Scientist: How does an antibody grip a surface crowded with lysine and arginine, with only small nonpolar patches between them? That is the problem at this site on a DUF2250 domain-containing protein from Nanoarchaeota.

The target: MKDEEIKLLAKLLSTDPDYLKIMEHLKIANVDYIKNINKYTKIDIDKIQKIILELLDLKIVEEVHLKTVKRTTARLKKQFQVRMHHTYYRLTNLGKLVYRYLRDSK

The starting antibody Fv, numbered sequentially along each chain: VH: QITLKESGPTLVKPTQTLTLTCTVSGFSLTSSGVNWIRQPPGKALEWLGVIWSNGSTEYNAAFMSRLTITKDNSKNQVVLTMNNMDPVDTATYYCARILSDSEFLFFDYWGQGTLVTVSS VL: DIQMTQSPSSLSASVGDRVTITCKASQDIVTILAWYQQKPGKAPKLLIYDARTRHTGVPDRFSGSGYGTDFTFTISSLQPEDIATYFCQQAIDYPATFGQGTKLEIK

Here is the predicted structure of the unmutated complex.
């Protein structure tokens, strides 16, 4: 059941390489927001927004609500406040398993 | 070769703040996450938290209110700060690396550990 | 949090014996489990990750198996230098959690 779910999701996401690029970036970064994903992947922001919504629906990705006090040291708090208006995303445990399957199947 | 080494005070009084530094060599903090894990005498290991390559952190909820992990990539240093120390926090403190950019919390290299005693 | 329960808590065996330690996770962790060796006064050393993969330099007498919640660690022929405490650890979810350990002694 769980193994079949991972394989099915991997097959769905293999239809466009941009899914894997975004998931790979989130694996490396642990957590990121859409404008920064655009910066590193070079995928158009509108496409990233669409892909992120799809990955949220599939439970591959989740939203992360970071508290300004707990994410980093007090020194980084002010710099990060400019970015706290952005929603952060990360791979779920399911997302990590699907990413590993996709990466290993190439 | 890949090494990690913990340094800092070995004796801390109750209510004081503990600051430990993990100095790493043989890999870059921009390529691997580093974790803090402790072991009270004769007890199981307890994971405290991680700082990932991009500086994002995750903490054990049991310690979250008094725990901060930071790093300086250029100095190859990861710093643990733990407020309001109590005698029950007496433990050997380790830093450990995430296996080869793994998306999971496998710890392939550990520091030798440093015993921190919390006593009046 | 995912609890990791090891069995037995201690074990005595002779050189050459096959040693088996089990670990049970309170939730499905697929294969995202590690086994560590900790010798007295030393830091843990990674032996097995991803349930069955030996880390670099680990002798092939050490092996692991399992899927889901039930995992087994085996030493096929115990050597004197294998005196240590062995821990399982789930690596899938925050916080990472460890078994209480199995202390292995030589008769």
């Amino acid at each position: 059941m769980k193994d079949e779910e991972i394989k099915l999701l991997a097959k769905l996401l293999s239809t466009d390489p941009d899914y894997l690029k975004i998931m790979e970036h989130l694996k490396i970064a642990n957590v990121d927001y859409i404008k920064n994903i655009n910066k590193y992947t070079k995928i158009d922001i509108d496409k990233i927004q669409k892909i992120i919504l799809e990955l949220l629906d599939l439970k591959i990705v989740e939203e992360v609500h970071l508290k300004t006090v707990k994410r980093t040291t007090a020194r980084l708090k002010k710099q990060f406040q400019v970015r706290m208006h952005h929603t952060y995303y990360r791979l779920t445990n399911l997302g990590k398993l699907v990413y590993r399957y996709l990466r290993d199947s190439k | 070769q890949i090494t990690l080494k913990e340094s800092g005070p070995t004796l801390v009084k109750p209510t004081q703040t503990l600051t430990l530094t993990c100095t790493v060599s043989g890999f870059s903090l921009t390529s691997s996450g580093v974790n803090w894990i402790r072991q009270p005498p004769g007890k199981a290991l307890e994971w405290l938290g991680v700082i990932w390559s991009n500086g994002s952190t995750e903490y054990n909820a049991a310690f979250m209110s008094r725990l901060t992990i930071t790093k300086d990539n250029s100095k190859n240093q990861v710093v643990l700060t733990m407020n309001n120390m109590d005698p029950v926090d007496t433990a050997t403190y380790y830093c450990a690396r995430i296996l080869s950019d793994s998306e999971f919390l496998f710890f392939d290299y550990w520091g030798q550990g440093t015993l921190v005693t919390v006593s009046s | 949090d995912i609890q990791m329960t090891q069995s037995p808590s201690s074990l005595s065996a002779s050189v050459g014996d096959r040693v088996t330690i089990t670990c049970k996770a309170s939730q499905d962790i697929v294969t995202i489990l590690a086994w560590y060796q900790q010798k007295p006064g030393k830091a843990p050393k990674l032996l097995i990750y991803d349930a069955r993969t030996r880390h670099t330099g680990v002798p092939d007498r050490f092996s692991g198996s399992g899927y889901g919640t039930d995992f087994t660690f085996t030493i096929s022929s115990l050597q004197p230098e294998d005196i240590a405490t062995y821990f399982c650890q789930q690596a899938i979810d925050y916080p990472a959690t460890f078994g209480q350990g199995t202390k292995l002694e030589i008769k």

Colleague: Every structure and outcome here is a prediction, with no binding measurements behind it.

Scientist: The first round puts serine in place of heavy Asn54 and aspartate in place of heavy Ser56. Asn54 hydrogen-bonds to the target backbone at Ala29 and Val31, and Ser56 to target Asn30. Do these mutations make a better binder?

Colleague: No, a far worse one is predicted, with no reliable placement on the target. Burying a charge against this uncharged loop may be costly, but neither mutation is tested alone.

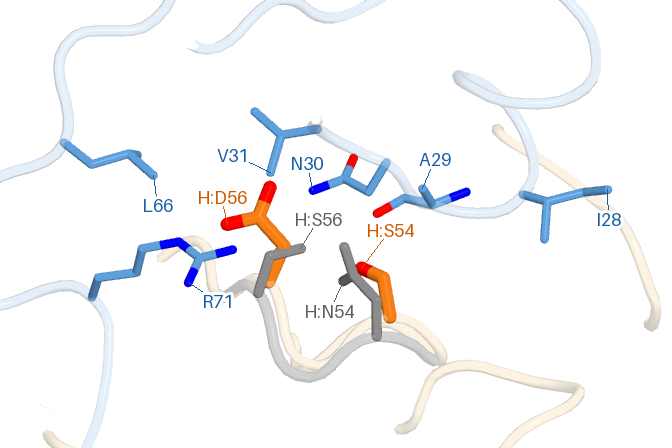
Heavy Ser54 and Asp56 overlaid on the earlier pose near target Ala29, Asn30 and Val31, with old side chains gray, new ones orange and target residues blue. The close-ups each come from a single predicted structure, whose polar contacts are dashed; some don't hold up in repeat predictions, and the text doesn't count them.

Scientist: Say whether tyrosine in place of heavy Ser56, the partner of target Asn30, raises binding.

Colleague: It does, by a large predicted margin, and this becomes the parent sequence. The ring lies against target Asn30 and Val31, probably covering surface that serine cannot reach. Light Tyr67 also gains a hydrogen bond to the backbone of target Asp3.

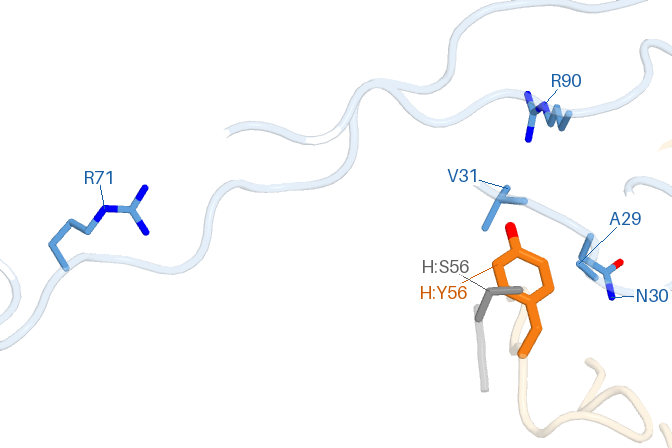
Tyrosine in place of heavy Ser56, near target Asn30, Val31 and Arg90.

Scientist: Verdict on alanine in place of light Val30, which rests against target Leu97?

Colleague: Beneficial in the prediction, so it joins the parent sequence. Alanine still meets Leu97, while heavy Glu103 gains contact with target Tyr99 and light Asp93 settles against target Asn93. The smaller side chain may let the loops sit closer.

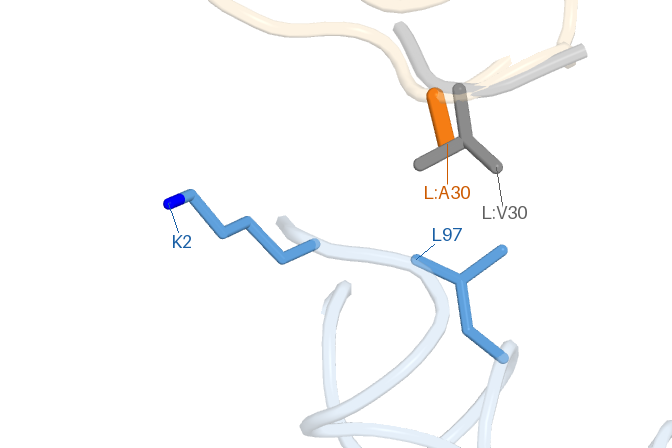
Alanine in place of light Val30, near target Lys2 and Leu97.

Scientist: Heavy Asp101 holds target Lys27 through a backbone hydrogen bond and a salt bridge. Is isoleucine in its place bad news?

Colleague: Yes, predicted binding suffers badly. Isoleucine only grazes target Arg103, and heavy Glu103 loses packing against target Lys96 and Tyr99. Losing the Lys27 anchor probably unsettles this loop, heavy CDR3.

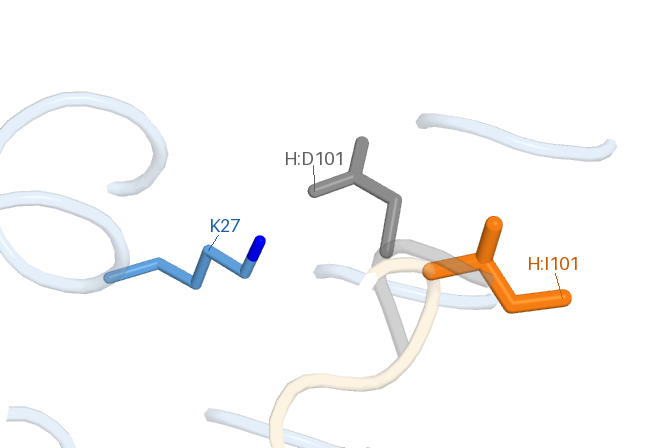
Isoleucine in place of heavy Asp101, near target Lys27.

Scientist: Heavy Ser102 brushes target Lys27, and light Ile92 leans on target Asn93. Would glutamine in place of Ser102 and threonine in place of Ile92 leave the antibody binding differently?

Colleague: Yes, much more weakly, as modelled. Gln102 skims target Lys27 and Arg103, while Thr92 hydrogen-bonds to target Asn93 and Lys96. The antibody shifts, and heavy CDR2 loses contacts with target Ala29 and Asn30, which may outweigh the new bonds.

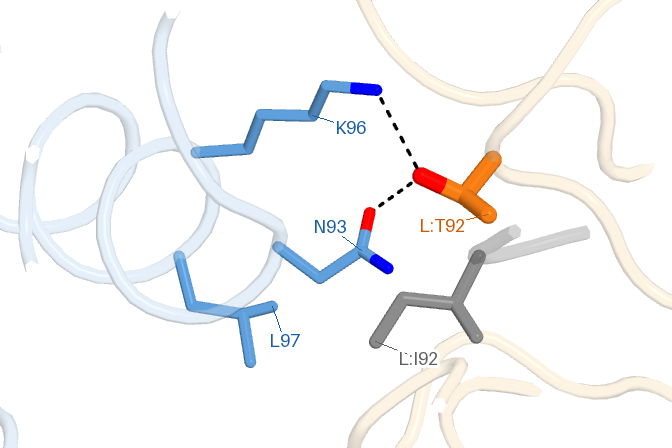
Threonine in place of light Ile92, near target Asn93, Lys96 and Leu97.

Scientist: Does glutamine in place of light Thr31, which just reaches target Arg100, make a better binder?

Colleague: No, it is predicted to be about the same, so the parent sequence stays. Glutamine only brushes target Leu97 and Arg100, apparently too lightly to matter.

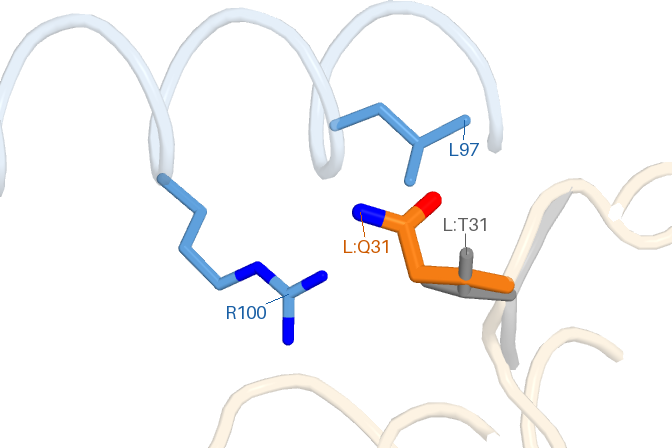
Glutamine in place of light Thr31, near target Leu97 and Arg100.

Scientist: Heavy Glu58 forms a salt bridge with target Arg90. Say whether aspartate in its place raises binding.

Colleague: It doesn't; it sharply lowers computed binding. The salt bridge survives with the shorter side chain, so the contacts don't explain the loss.

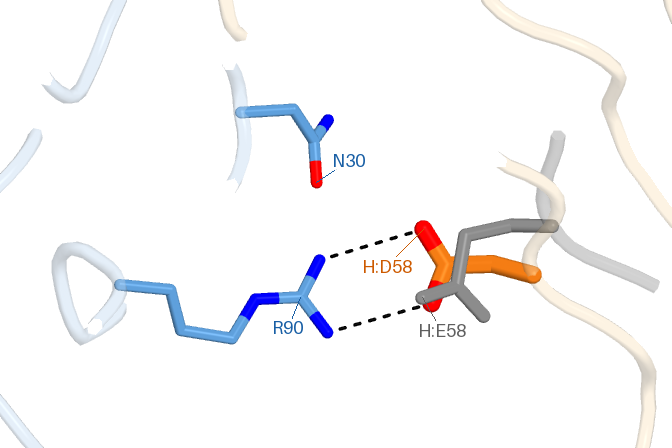
Aspartate in place of heavy Glu58, near target Asn30 and Arg90.

Scientist: Verdict on aspartate in place of heavy Asn54, with glutamate in place of light Asp93? Asn54 bonds to the backbone of target Ala29, and Asp93 lies against target Asn93.

Colleague: Strongly detrimental in the prediction, with no dependable bound arrangement. Aspartate lacks asparagine's hydrogen-bond donor and might repel a backbone carbonyl, though the glutamate could also contribute.

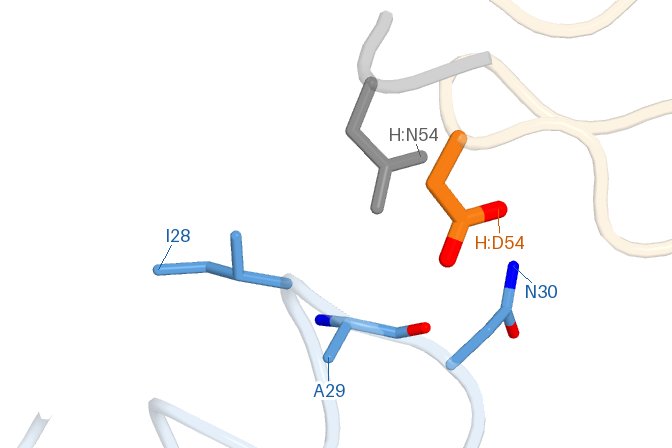
Aspartate in place of heavy Asn54, near target Ile28, Ala29 and Asn30.

Scientist: Heavy Tyr56 covers target Asn30 and Val31, and light Asp28 bonds to the backbone of target Met1. Is threonine in place of Tyr56, with glutamate in place of Asp28, bad news?

Colleague: Yes, expected binding falls steeply. Thr56 hydrogen-bonds to Asn30 and touches Val31, but Glu28 finds no lasting partner. Losing the broad ring, the Met1 bond or both could be responsible.

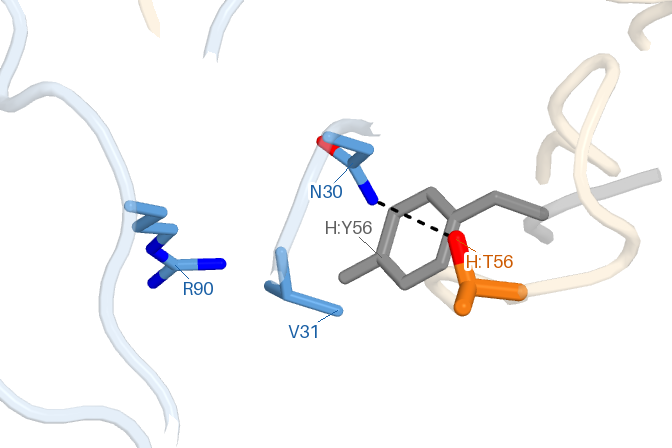
Threonine in place of heavy Tyr56, near target Asn30, Val31 and Arg90.

Scientist: Heavy Phe104 nestles among target Lys96, Leu97 and Arg100, while light Asp93 meets target Asn93. Would leucine in place of Phe104 and asparagine in place of Asp93 change binding?

Colleague: Yes, it is predicted to be far weaker, and the antibody's position becomes uncertain. Leucine may cover Leu97 and the neighboring hydrocarbon stems less well than a ring, but this round cannot separate the mutations.

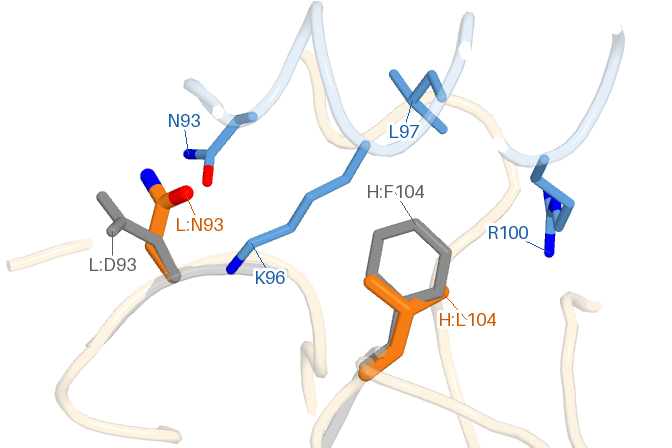
Heavy Leu104 and light Asn93 overlaid on the earlier pose near target Asn93, Lys96, Leu97 and Arg100.

Scientist: Do threonine in place of heavy Asp101 and glutamate in place of heavy Ser102 make a better binder? Asp101 pairs with target Lys27, which Ser102 grazes.

Colleague: No, a much worse one, as computed. Thr101 makes a backbone hydrogen bond with target Arg103, and Glu102 a salt bridge with target Arg100, but the light chain loses packing against target Asp3, Asn93 and Leu97. The new pairing seems a poor substitute for holding Lys27.

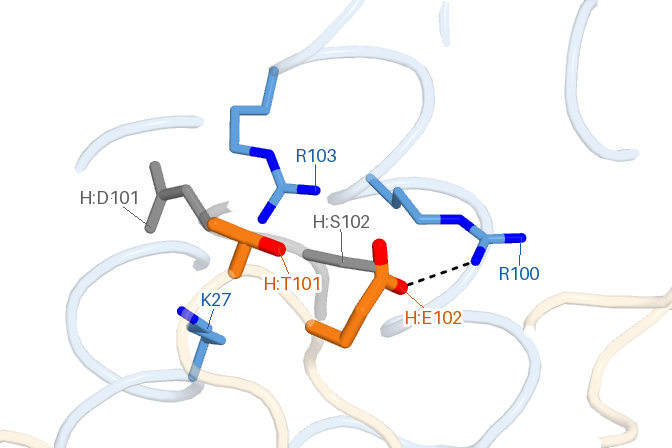
Heavy Thr101 and Glu102 in place of aspartate and serine, near target Lys27, Arg100 and Arg103.

Scientist: Say whether asparagine in place of light Asp93, which touches target Asn93, raises binding by itself.

Colleague: It doesn't; it lowers predicted binding. It hydrogen-bonds to target Asn93, and heavy Tyr56 gains contact with target Phe80, but heavy Glu103 leaves target Tyr99, which may be the cost. The drop is milder than when heavy Leu104 accompanies it, suggesting that the leucine does harm of its own.

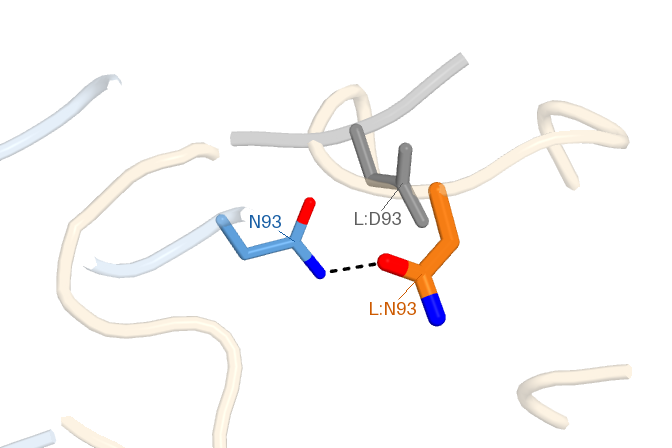
Asparagine in place of light Asp93, near target Asn93.

Scientist: Verdict on serine in place of heavy Asn54, with leucine in place of light Ile92? Asn54 bonds to the backbone of target Ala29, and Ile92 contacts target Asn93.

Colleague: Beneficial, as modelled, and both enter the parent sequence. Ser54 sits against Ala29 and hydrogen-bonds to target Asn30, while Leu92 spans target Asn93 and Leu97. Hydrogen bonds also appear from heavy Tyr56 to target Arg90 and from light Asp93 to target Asn93. Either mutation could improve the fit. Serine's presence here casts suspicion on heavy Asp56 in the first round, though the surrounding sequence differs.

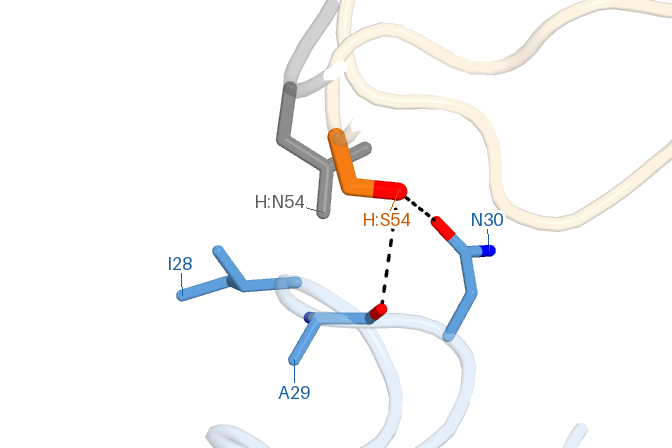
Serine in place of heavy Asn54, near target Ile28, Ala29 and Asn30.

Scientist: Heavy Glu103 lies along target Lys27, Lys96 and Tyr99, with a backbone hydrogen bond to Lys96 and a salt bridge to target Arg103. Is aspartate in its place bad news?

Colleague: Yes, computed binding suffers. Aspartate forms salt bridges with both Lys27 and Arg103 and keeps Tyr99, but loses Lys96. Reach appears to matter more than another charge pair.

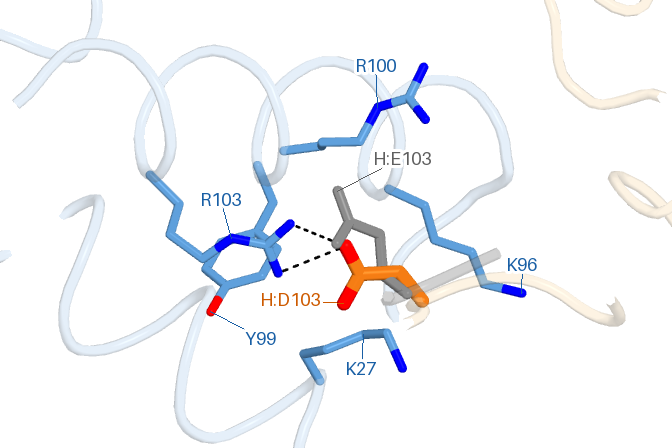
Aspartate in place of heavy Glu103, near target Lys27, Lys96, Tyr99 and Arg103.

Scientist: Light Asp93 now touches and hydrogen-bonds to target Asn93. Would tyrosine in its place leave the antibody binding differently from the parent sequence?

Colleague: No, essentially no differently in the prediction, so aspartate stays. Tyrosine makes only glancing contact with target Met1 and Asn93. Charge seems dispensable here, and the contacts don't explain why tyrosine is tolerated when asparagine, in an earlier parent sequence, is not.

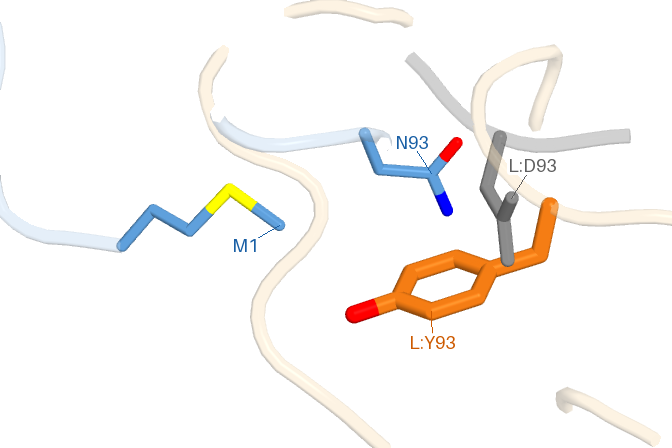
Tyrosine in place of light Asp93, near target Met1 and Asn93.

Scientist: Which design comes out best?

Colleague: The one carrying heavy Ser54 and Tyr56 with light Ala30 and Leu92. It is predicted to bind far better than the start, with a confidently modelled interface.

Its sequence: VH: QITLKESGPTLVKPTQTLTLTCTVSGFSLTSSGVNWIRQPPGKALEWLGVIWSSGYTEYNAAFMSRLTITKDNSKNQVVLTMNNMDPVDTATYYCARILSDSEFLFFDYWGQGTLVTVSS VL: DIQMTQSPSSLSASVGDRVTITCKASQDIATILAWYQQKPGKAPKLLIYDARTRHTGVPDRFSGSGYGTDFTFTISSLQPEDIATYFCQQALDYPATFGQGTKLEIK

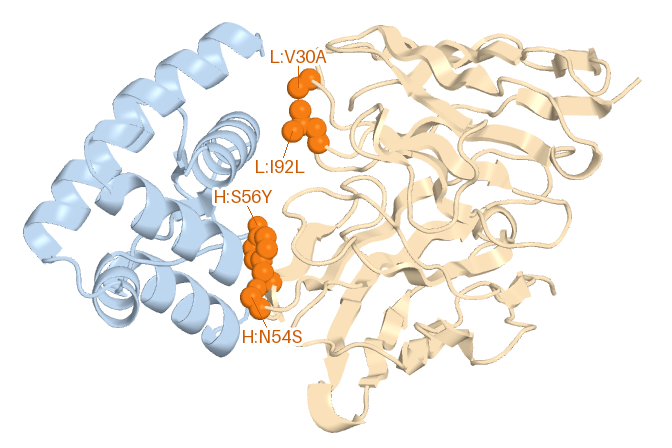
The final complex, with the target pale blue, the antibody pale orange and side chains that differ from the start as orange spheres.

Scientist: So what does this target want from a binder?

Colleague: The predictions favor acids of the right length facing its basic residues: heavy Glu58 at target Arg90, heavy Asp101 at target Lys27 and heavy Glu103 at target Arg103. Light Asp50 also pairs with target Arg100, though it is never varied.

They favor aromatic rings too, with heavy Tyr56 over target Asn30 and Val31, and heavy Phe104 against target Lys96, Leu97 and Arg100. Nonpolar light Ala30 and Leu92 flank that same Leu97, and a small, neutral, polar residue suits heavy position 54.

They argue against shortening the two glutamates or replacing heavy Asp101. Less certainly, because those mutations come in pairs, they disfavor acids at heavy positions 54 and 56 and threonine at light position 92. A new hydrogen bond or salt bridge is a poor trade when it displaces existing contacts.